# Fitting an Antibody Fv to a Mixed Polar and Hydrophobic Site

A binder that covers polar groups must repay them for the water they lose, while also fitting closely against any hydrocarbon nearby. The site on this MIP18 family-like domain-containing protein from Thermogemmatispora posed both problems, with acidic and hydroxyl-bearing loops alongside leucines and aromatic rings.

Target sequence: MMTSTERLMQALAEVQDPELSISIVDMGLVQRLQEQEGQVTVELTLTSTGCPCADWIREDIEQRLLAEPGVREVKVVFSWERPWTPQRLTLRGRHALRQLGYALES

Starting Fv: VH: QVQLQQPGAELVKPGASVKLSCKASGYSFTTGIMNWVKQRPGQGLEWIGNILLPAGYTNYNERFKSKATLTVDTSSSTAYMQLSSLTSDDSAVYYCARTDILVGGLAYWGQGTLVTVSA VL: EIVMTQAAPSVPVTPGESVSISCRSSKSLLYGGNNYKLYWFLQRPGQSPQLLIYRASNRASGVPDRFSGSGSGTAFTLRISRVEAEDVGVYYCLQRRYRPSTFGAGTKLELK

Co-folded model of the target and the binder:
Amino acid sequence: MMTSTERLMQALAEVQDPELSISIVDMGLVQRLQEQEGQVTVELTLTSTGCPCADWIREDIEQRLLAEPGVREVKVVFSWERPWTPQRLTLRGRHALRQLGYALES
Amino acid sequence: QVQLQQPGAELVKPGASVKLSCKASGYSFTTGIMNWVKQRPGQGLEWIGNILLPAGYTNYNERFKSKATLTVDTSSSTAYMQLSSLTSDDSAVYYCARTDILVGGLAYWGQGTLVTVSA
Amino acid sequence: EIVMTQAAPSVPVTPGESVSISCRSSKSLLYGGNNYKLYWFLQRPGQSPQLLIYRASNRASGVPDRFSGSGSGTAFTLRISRVEAEDVGVYYCLQRRYRPSTFGAGTKLELK
């Protein structure tokens, strides 16, 4: 039996980053996912300076999570707190990068 | 504000190599994809390849795989492209262009480096 | 390798006119839902390319609303309403759906 957070994380994993078309979860872009009484907060690692207009990734996340039972509101926030590193890639993320032609040898 | 700084010109001899730099400034530099694009005089644009920051994972257009080598120095926020075994066909402007993973596309461009291969 | 065709090498225009620039791909650029990995750039004389439109129809930050993108599948259009003198240059489409990323040959917008 999955918890609501586990179900929401699986749903979030279906959202793809707009550049590579890789799951934002598999890319390691999701820092935090919290749910309380139908309010879901998703915290993403900010990947570049001066782009406050990640509106379409926000819209994609909102649309996907609002489709889940019990979700009434979704808030997407961006954070500089923990910079992205390659260690945040999942095994699926690494596989997806190789399928795109990236050399990940070392 | 992020800016990509490239040297204006490089004059090199046939058969030599050149290493082009692309320095990011206006800090908050973290994760992104640095692309390189070739433009011969009076002609269109060709994608050479890119490198994922800060990891250094490379992806090349097959046409350029034996010509170009992409690297990064994260401590200086500088991406490099080395072009080897230069011929007159390599004379062109070379741009670096940065992609933000969450935005996509090539939103930030350097001014380009004119490489002239001449005896 | 995906071929991007911009059939018109140049388009003459009078300031204040509206124009459309076409781009066709040899294969569909769809990557999920109704999103297309198609991008438009303007290269003004002596300058580097500037991103105008990302994912077929979205204006990049700072791009005037007289620029709009449309299209689906393999056929895409950049529309410029009320062309201004600063809009002259070469317009390129770019696909990023398939590796290697490929540009169209460009369409030069010229003042009459």

All structures and binding effects described here were computed, and however plausible, none was measured. Numbering runs sequentially along each chain, without an antibody scheme. Binder residues carry the label VH or VL, and unlabelled residues belong to the target. Each mutant was made from, and compared with, the best design so far, called the parent sequence.

## 1. VH R98L

VH Arg98, at the base of CDR-H3, only grazed target Thr47 and Ser48. Engineered into the parent sequence, R98L tightened predicted binding and was kept. The leucine made no lasting target contact, but VH Tyr27 now met Ser48 and VH Ile101 met Leu20, while VL Tyr54 left Trp56. The benefit was probably indirect, arising as neighbouring loops resettled.

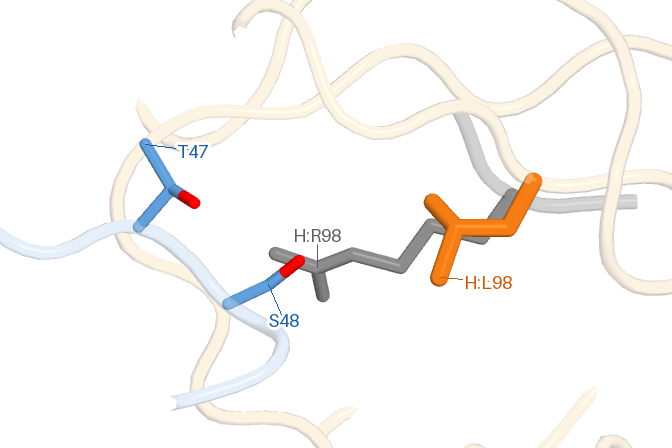
VH R98L beside Thr47 and Ser48, with the old side chain gray, the new one orange and target residues blue. Dashes in these pictures mark polar contacts in a single prediction; a bond that most other predictions lack is treated as absent in the text.

## 2. VH L53I/G104R

VH Leu53 in CDR-H2 brushed Trp84, and VH Gly104 in CDR-H3 brushed Pro18 and Glu19. In silico, L53I/G104R lowered affinity, and it was discarded. The isoleucine found no steady partner. The arginine reached Trp56, but VH Gly105 lost its backbone hydrogen bond to Glu19 and VH Ile101 left Leu20. CDR-H3 may have been distorted, although either mutation could have been responsible.

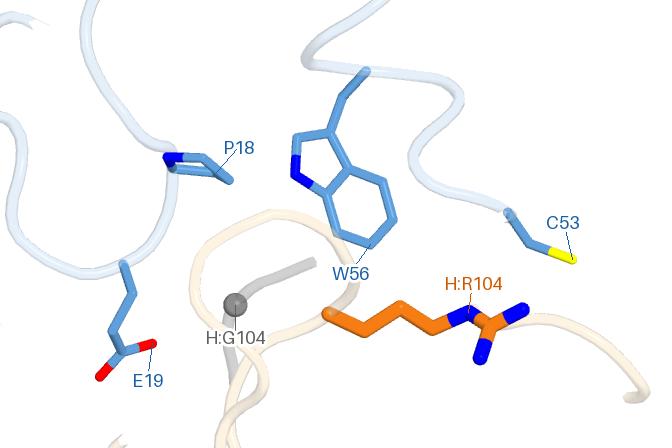
VH G104R with target Pro18, Glu19, Cys53 and Trp56.

## 3. VL Y54R/R99Y

Framework residue VL Tyr54 had no stable target contact, and VL Arg99 in CDR-L3 lay just within reach of Leu100 and Gly101. With Y54R/R99Y included, the binder was predicted to outbind the parent sequence, which it replaced. The new tyrosine rested against Leu100, the new arginine stayed unengaged, and VH Val2 met Thr49. An aromatic ring plausibly suited the leucine better than a charge had, but the mutations were never separated.

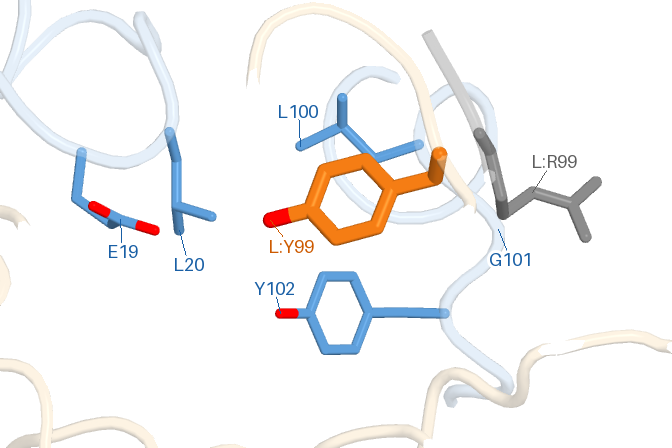
VL R99Y near target Leu20, Leu100, Gly101 and Tyr102.

## 4. VH T30K

VH Thr30 in CDR-H1 now skimmed Leu46, Thr47 and Ser48. When placed in the parent sequence, T30K left computed binding about where it was and was not retained. The lysine only brushed Trp84, apparently exchanging one marginal contact for another.

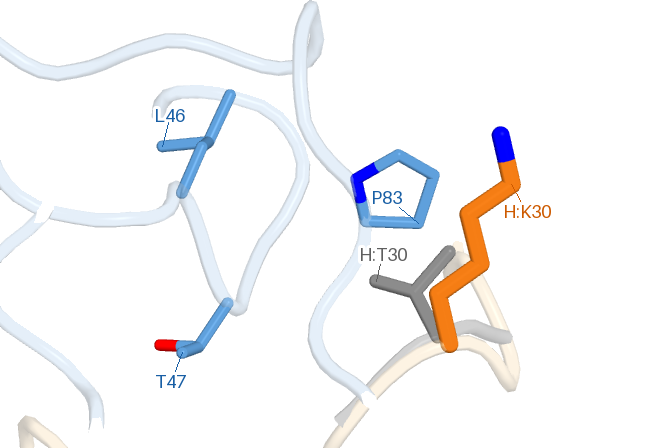
VH T30K with target Leu46, Thr47 and Pro83.

## 5. VH T99D/VL K37G

VH Thr99 in CDR-H3 lay against Glu19, while VL Lys37 in CDR-L1 hydrogen-bonded to Ser21 and the Glu19 backbone. The pair of mutations greatly weakened predicted binding and was rejected. Glycine lost both bonds, and aspartate put a negative charge beside Glu19. Either change could have outweighed the contacts gained elsewhere with Tyr102.

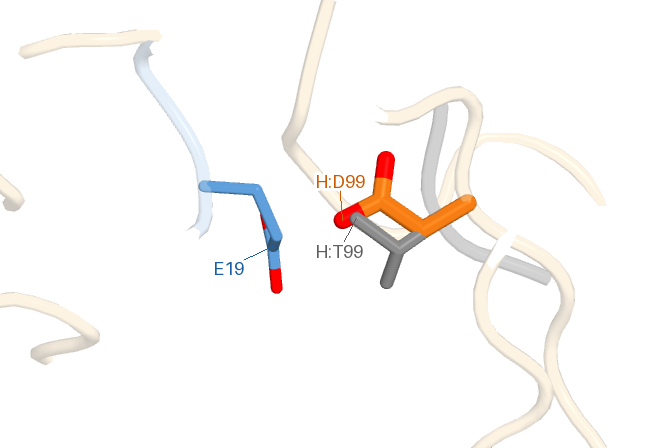
VH T99D beside target Glu19.

## 6. VH Y27R/S28W

In CDR-H1, VH Tyr27 contacted Ser48 and Thr49, and VH Ser28 contacted Trp80. Engineered into the parent sequence, Y27R/S28W roughly preserved modelled binding and was not adopted. The arginine took over Trp80 and the tryptophan formed a backbone-to-backbone hydrogen bond with Ser48, while VH Thr31 left Thr47. Gains and losses seemingly cancelled.

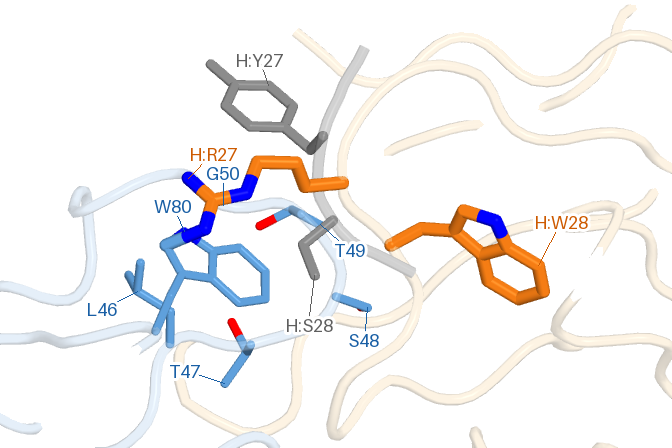
VH Y27R/S28W with target Leu46 through Gly50 and Trp80.

## 7. VL K37D/R96Y

VL Lys37 bonded to Ser21 and the Glu19 backbone, and VL Arg96 in CDR-L3 formed a salt bridge with Glu19. In silico, K37D/R96Y lowered affinity sharply, so the parent sequence stood. The aspartate scarcely reached the loop, and the tyrosine touched Glu19 without balancing its charge. Removing two cations and adding an anion near this acidic loop probably cost more than a new hydrogen bond from VH Thr99 to Glu19 could repay.

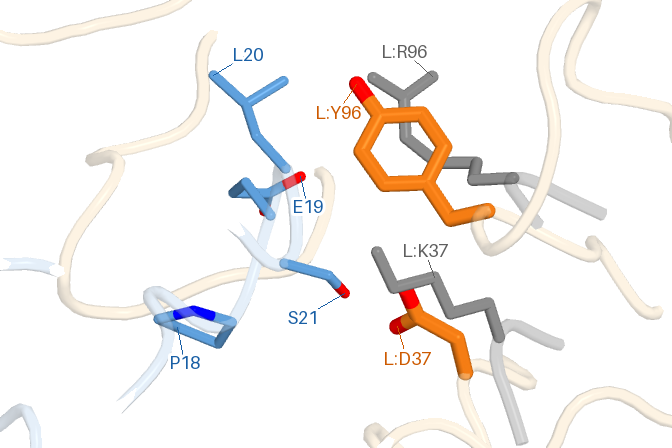
VL K37D/R96Y with target Pro18, Glu19, Leu20 and Ser21.

## 8. VL Y31Q

VL Tyr31 in CDR-L1 leaned against Ser21. With Y31Q included, the binder was expected to outbind the parent sequence, and the mutation was carried forward. Glutamine kept the Ser21 contact, while nearby VL Asn35 gained a hydrogen bond to the Pro18 backbone and a contact with Trp56. The slimmer side chain may have let CDR-L1 settle closer.

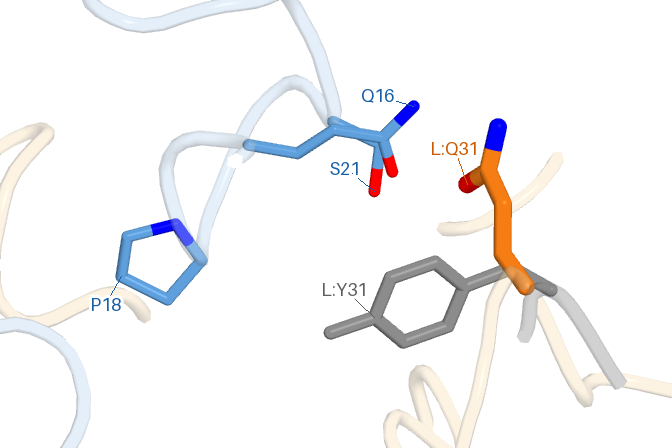
VL Y31Q near target Gln16, Pro18 and Ser21.

## 9. VH I101N/G105Y

In CDR-H3, VH Ile101 contacted Asp17, and the VH Gly105 backbone bonded to Glu19. When placed in the parent sequence, I101N/G105Y shifted predicted binding very unfavorably and was dropped. The complex could not be modelled reliably, so its contacts offered no explanation. Lost hydrophobic packing and crowding at the former glycine were both possibilities.

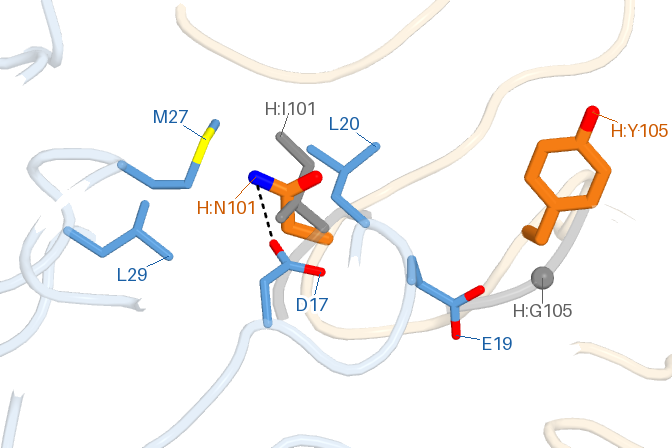
VH I101N/G105Y with target Asp17, Glu19, Leu20, Met27 and Leu29.

## 10. VH Y57H

VH Tyr57 in CDR-H2 nestled among Leu97, Tyr102 and Leu104. Y57H severely weakened computed binding and was rejected. No trustworthy binding geometry emerged, but the smaller, more polar histidine presumably matched this hydrophobic patch poorly.

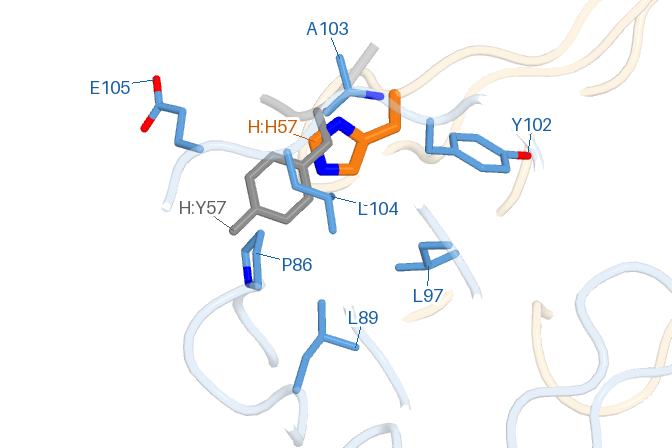
VH Y57H among target residues including Leu97, Tyr102 and Leu104.

## 11. VL R55M

VL Arg55 in CDR-L2 lay against Trp56. Engineered into the parent sequence, R55M loosened predicted binding and was discarded. Methionine left Trp56 and merely grazed Pro18, while VL Asn35 lost its bond to the Pro18 backbone. Arginine's flat, cationic end can pair with an indole ring, which may explain why a hydrophobic substitute fell short.

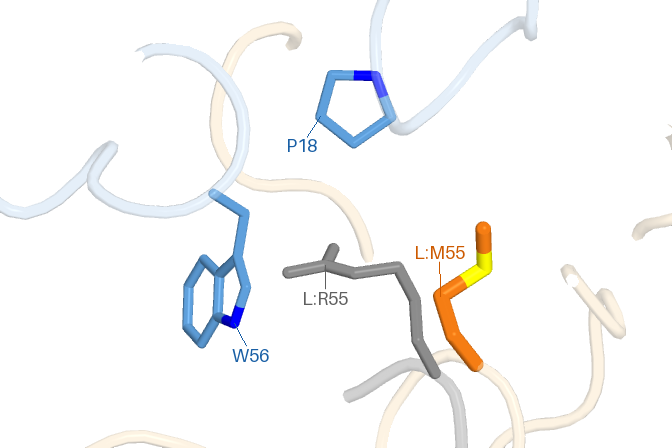
VL R55M with target Pro18 and Trp56.

## 12. VH G26T/N59M

The backbone of VH Gly26 in CDR-H1 hydrogen-bonded to Thr49. VH Asn59 in CDR-H2 bonded to the Leu100 backbone and contacted Gly101 and Tyr102. With G26T/N59M included, the binder was predicted to track the parent sequence closely, and neither mutation was kept. Both bonds disappeared, but methionine packed against Leu100, Gly101 and Tyr102, perhaps in compensation.

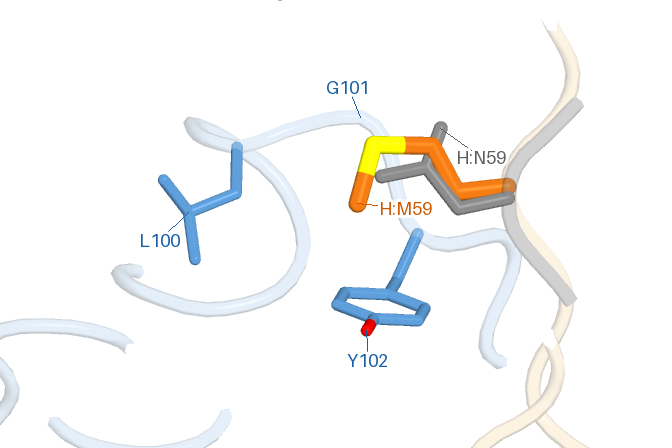
VH N59M beside target Leu100, Gly101 and Tyr102.

## 13. VH G26N

This mutant changed only VH Gly26, the backbone partner of Thr49. When placed in the parent sequence, G26N left modelled binding essentially unchanged and was set aside. Asparagine held no persistent contact, suggesting that the hydrogen bond had contributed little.

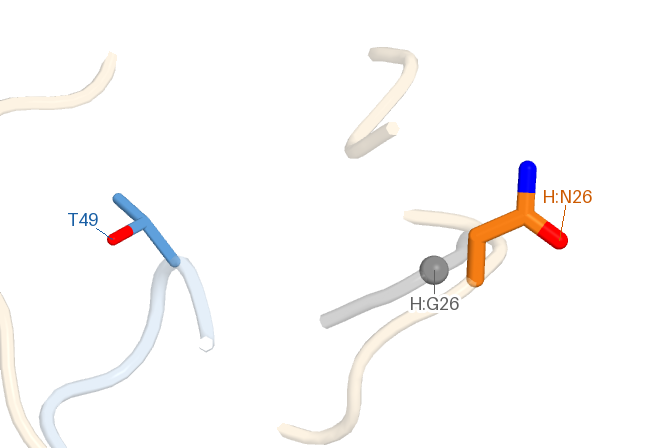
VH G26N near target Thr49.

## 14. VH G26L

Leucine next replaced the same glycine opposite Thr49. G26L had no appreciable effect on predicted binding and was not retained. Like threonine and asparagine, leucine failed to engage the target, so this position appeared peripheral and indifferent to polarity.

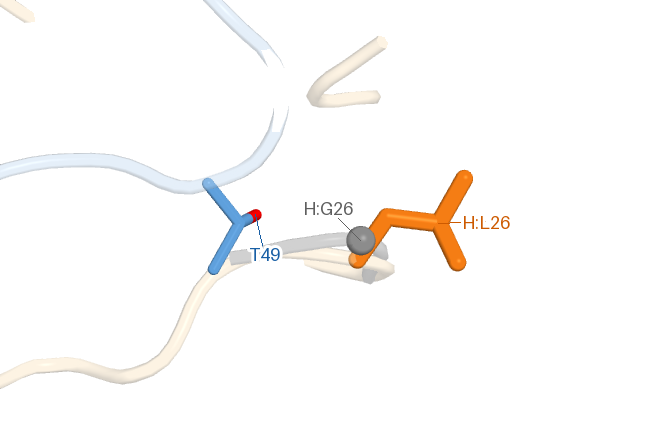
VH G26L near target Thr49.

## 15. VH A55Q

VH Ala55 in CDR-H2 sat against Trp84 and Pro86. Engineered into the parent sequence, A55Q loosened computed binding and was dropped. Glutamine kept both partners, although VH Val103 lost contact with Cys53. The local contacts did not explain the decline; a longer polar group may have displaced the binder slightly.

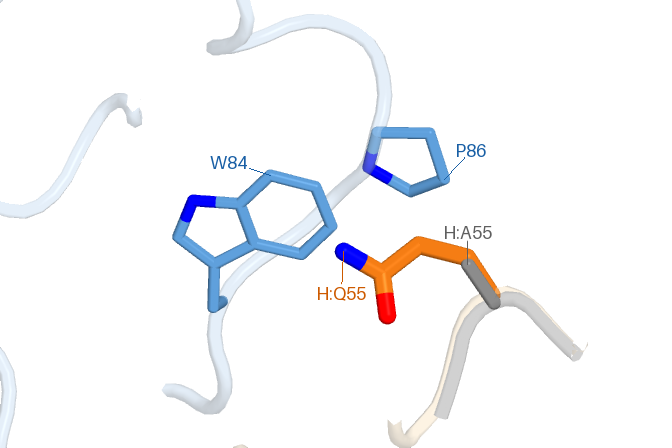
VH A55Q against target Trp84 and Pro86.

## The resulting design and its lessons

The best design combined VH R98L with VL Y31Q/Y54R/R99Y and was predicted to bind far better than the starting Fv.

Final Fv: VH: QVQLQQPGAELVKPGASVKLSCKASGYSFTTGIMNWVKQRPGQGLEWIGNILLPAGYTNYNERFKSKATLTVDTSSSTAYMQLSSLTSDDSAVYYCALTDILVGGLAYWGQGTLVTVSA VL: EIVMTQAAPSVPVTPGESVSISCRSSKSLLQGGNNYKLYWFLQRPGQSPQLLIRRASNRASGVPDRFSGSGSGTAFTLRISRVEAEDVGVYYCLQRRYYPSTFGAGTKLELK

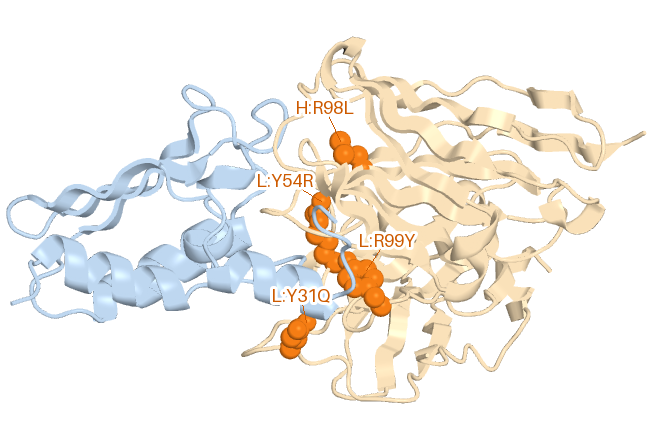
The final complex, with the target pale blue, the binder pale orange and side chains differing from the start as orange spheres.

For this target, the predictions favored cations and hydrogen-bond donors around Glu19 and Ser21, supplied by VL Lys37, VL Arg96 and the VH Gly105 backbone, although the evidence came from paired mutations. They favored tyrosine at VH 57 against Leu97, Tyr102 and Leu104, a small alanine at VH 55 against Trp84 and Pro86, and arginine at VL 55 against Trp56. VH Asp100 and VH Leu102 added polar and hydrophobic contacts around Thr47 but were never varied.

Around this core, the models preferred leucine at VH 98, glutamine at VL 31, and VL Tyr99 together with VL Arg54. VH positions 26, 27, 28, 30 and 59 tolerated the substitutions tried without benefit. The changes to avoid, by these predictions, were adding acids or removing cations near Glu19, putting more polar side chains against the hydrophobic patches facing VH 55 and 57, and probably replacing the CDR-H3 glycines with bulky residues.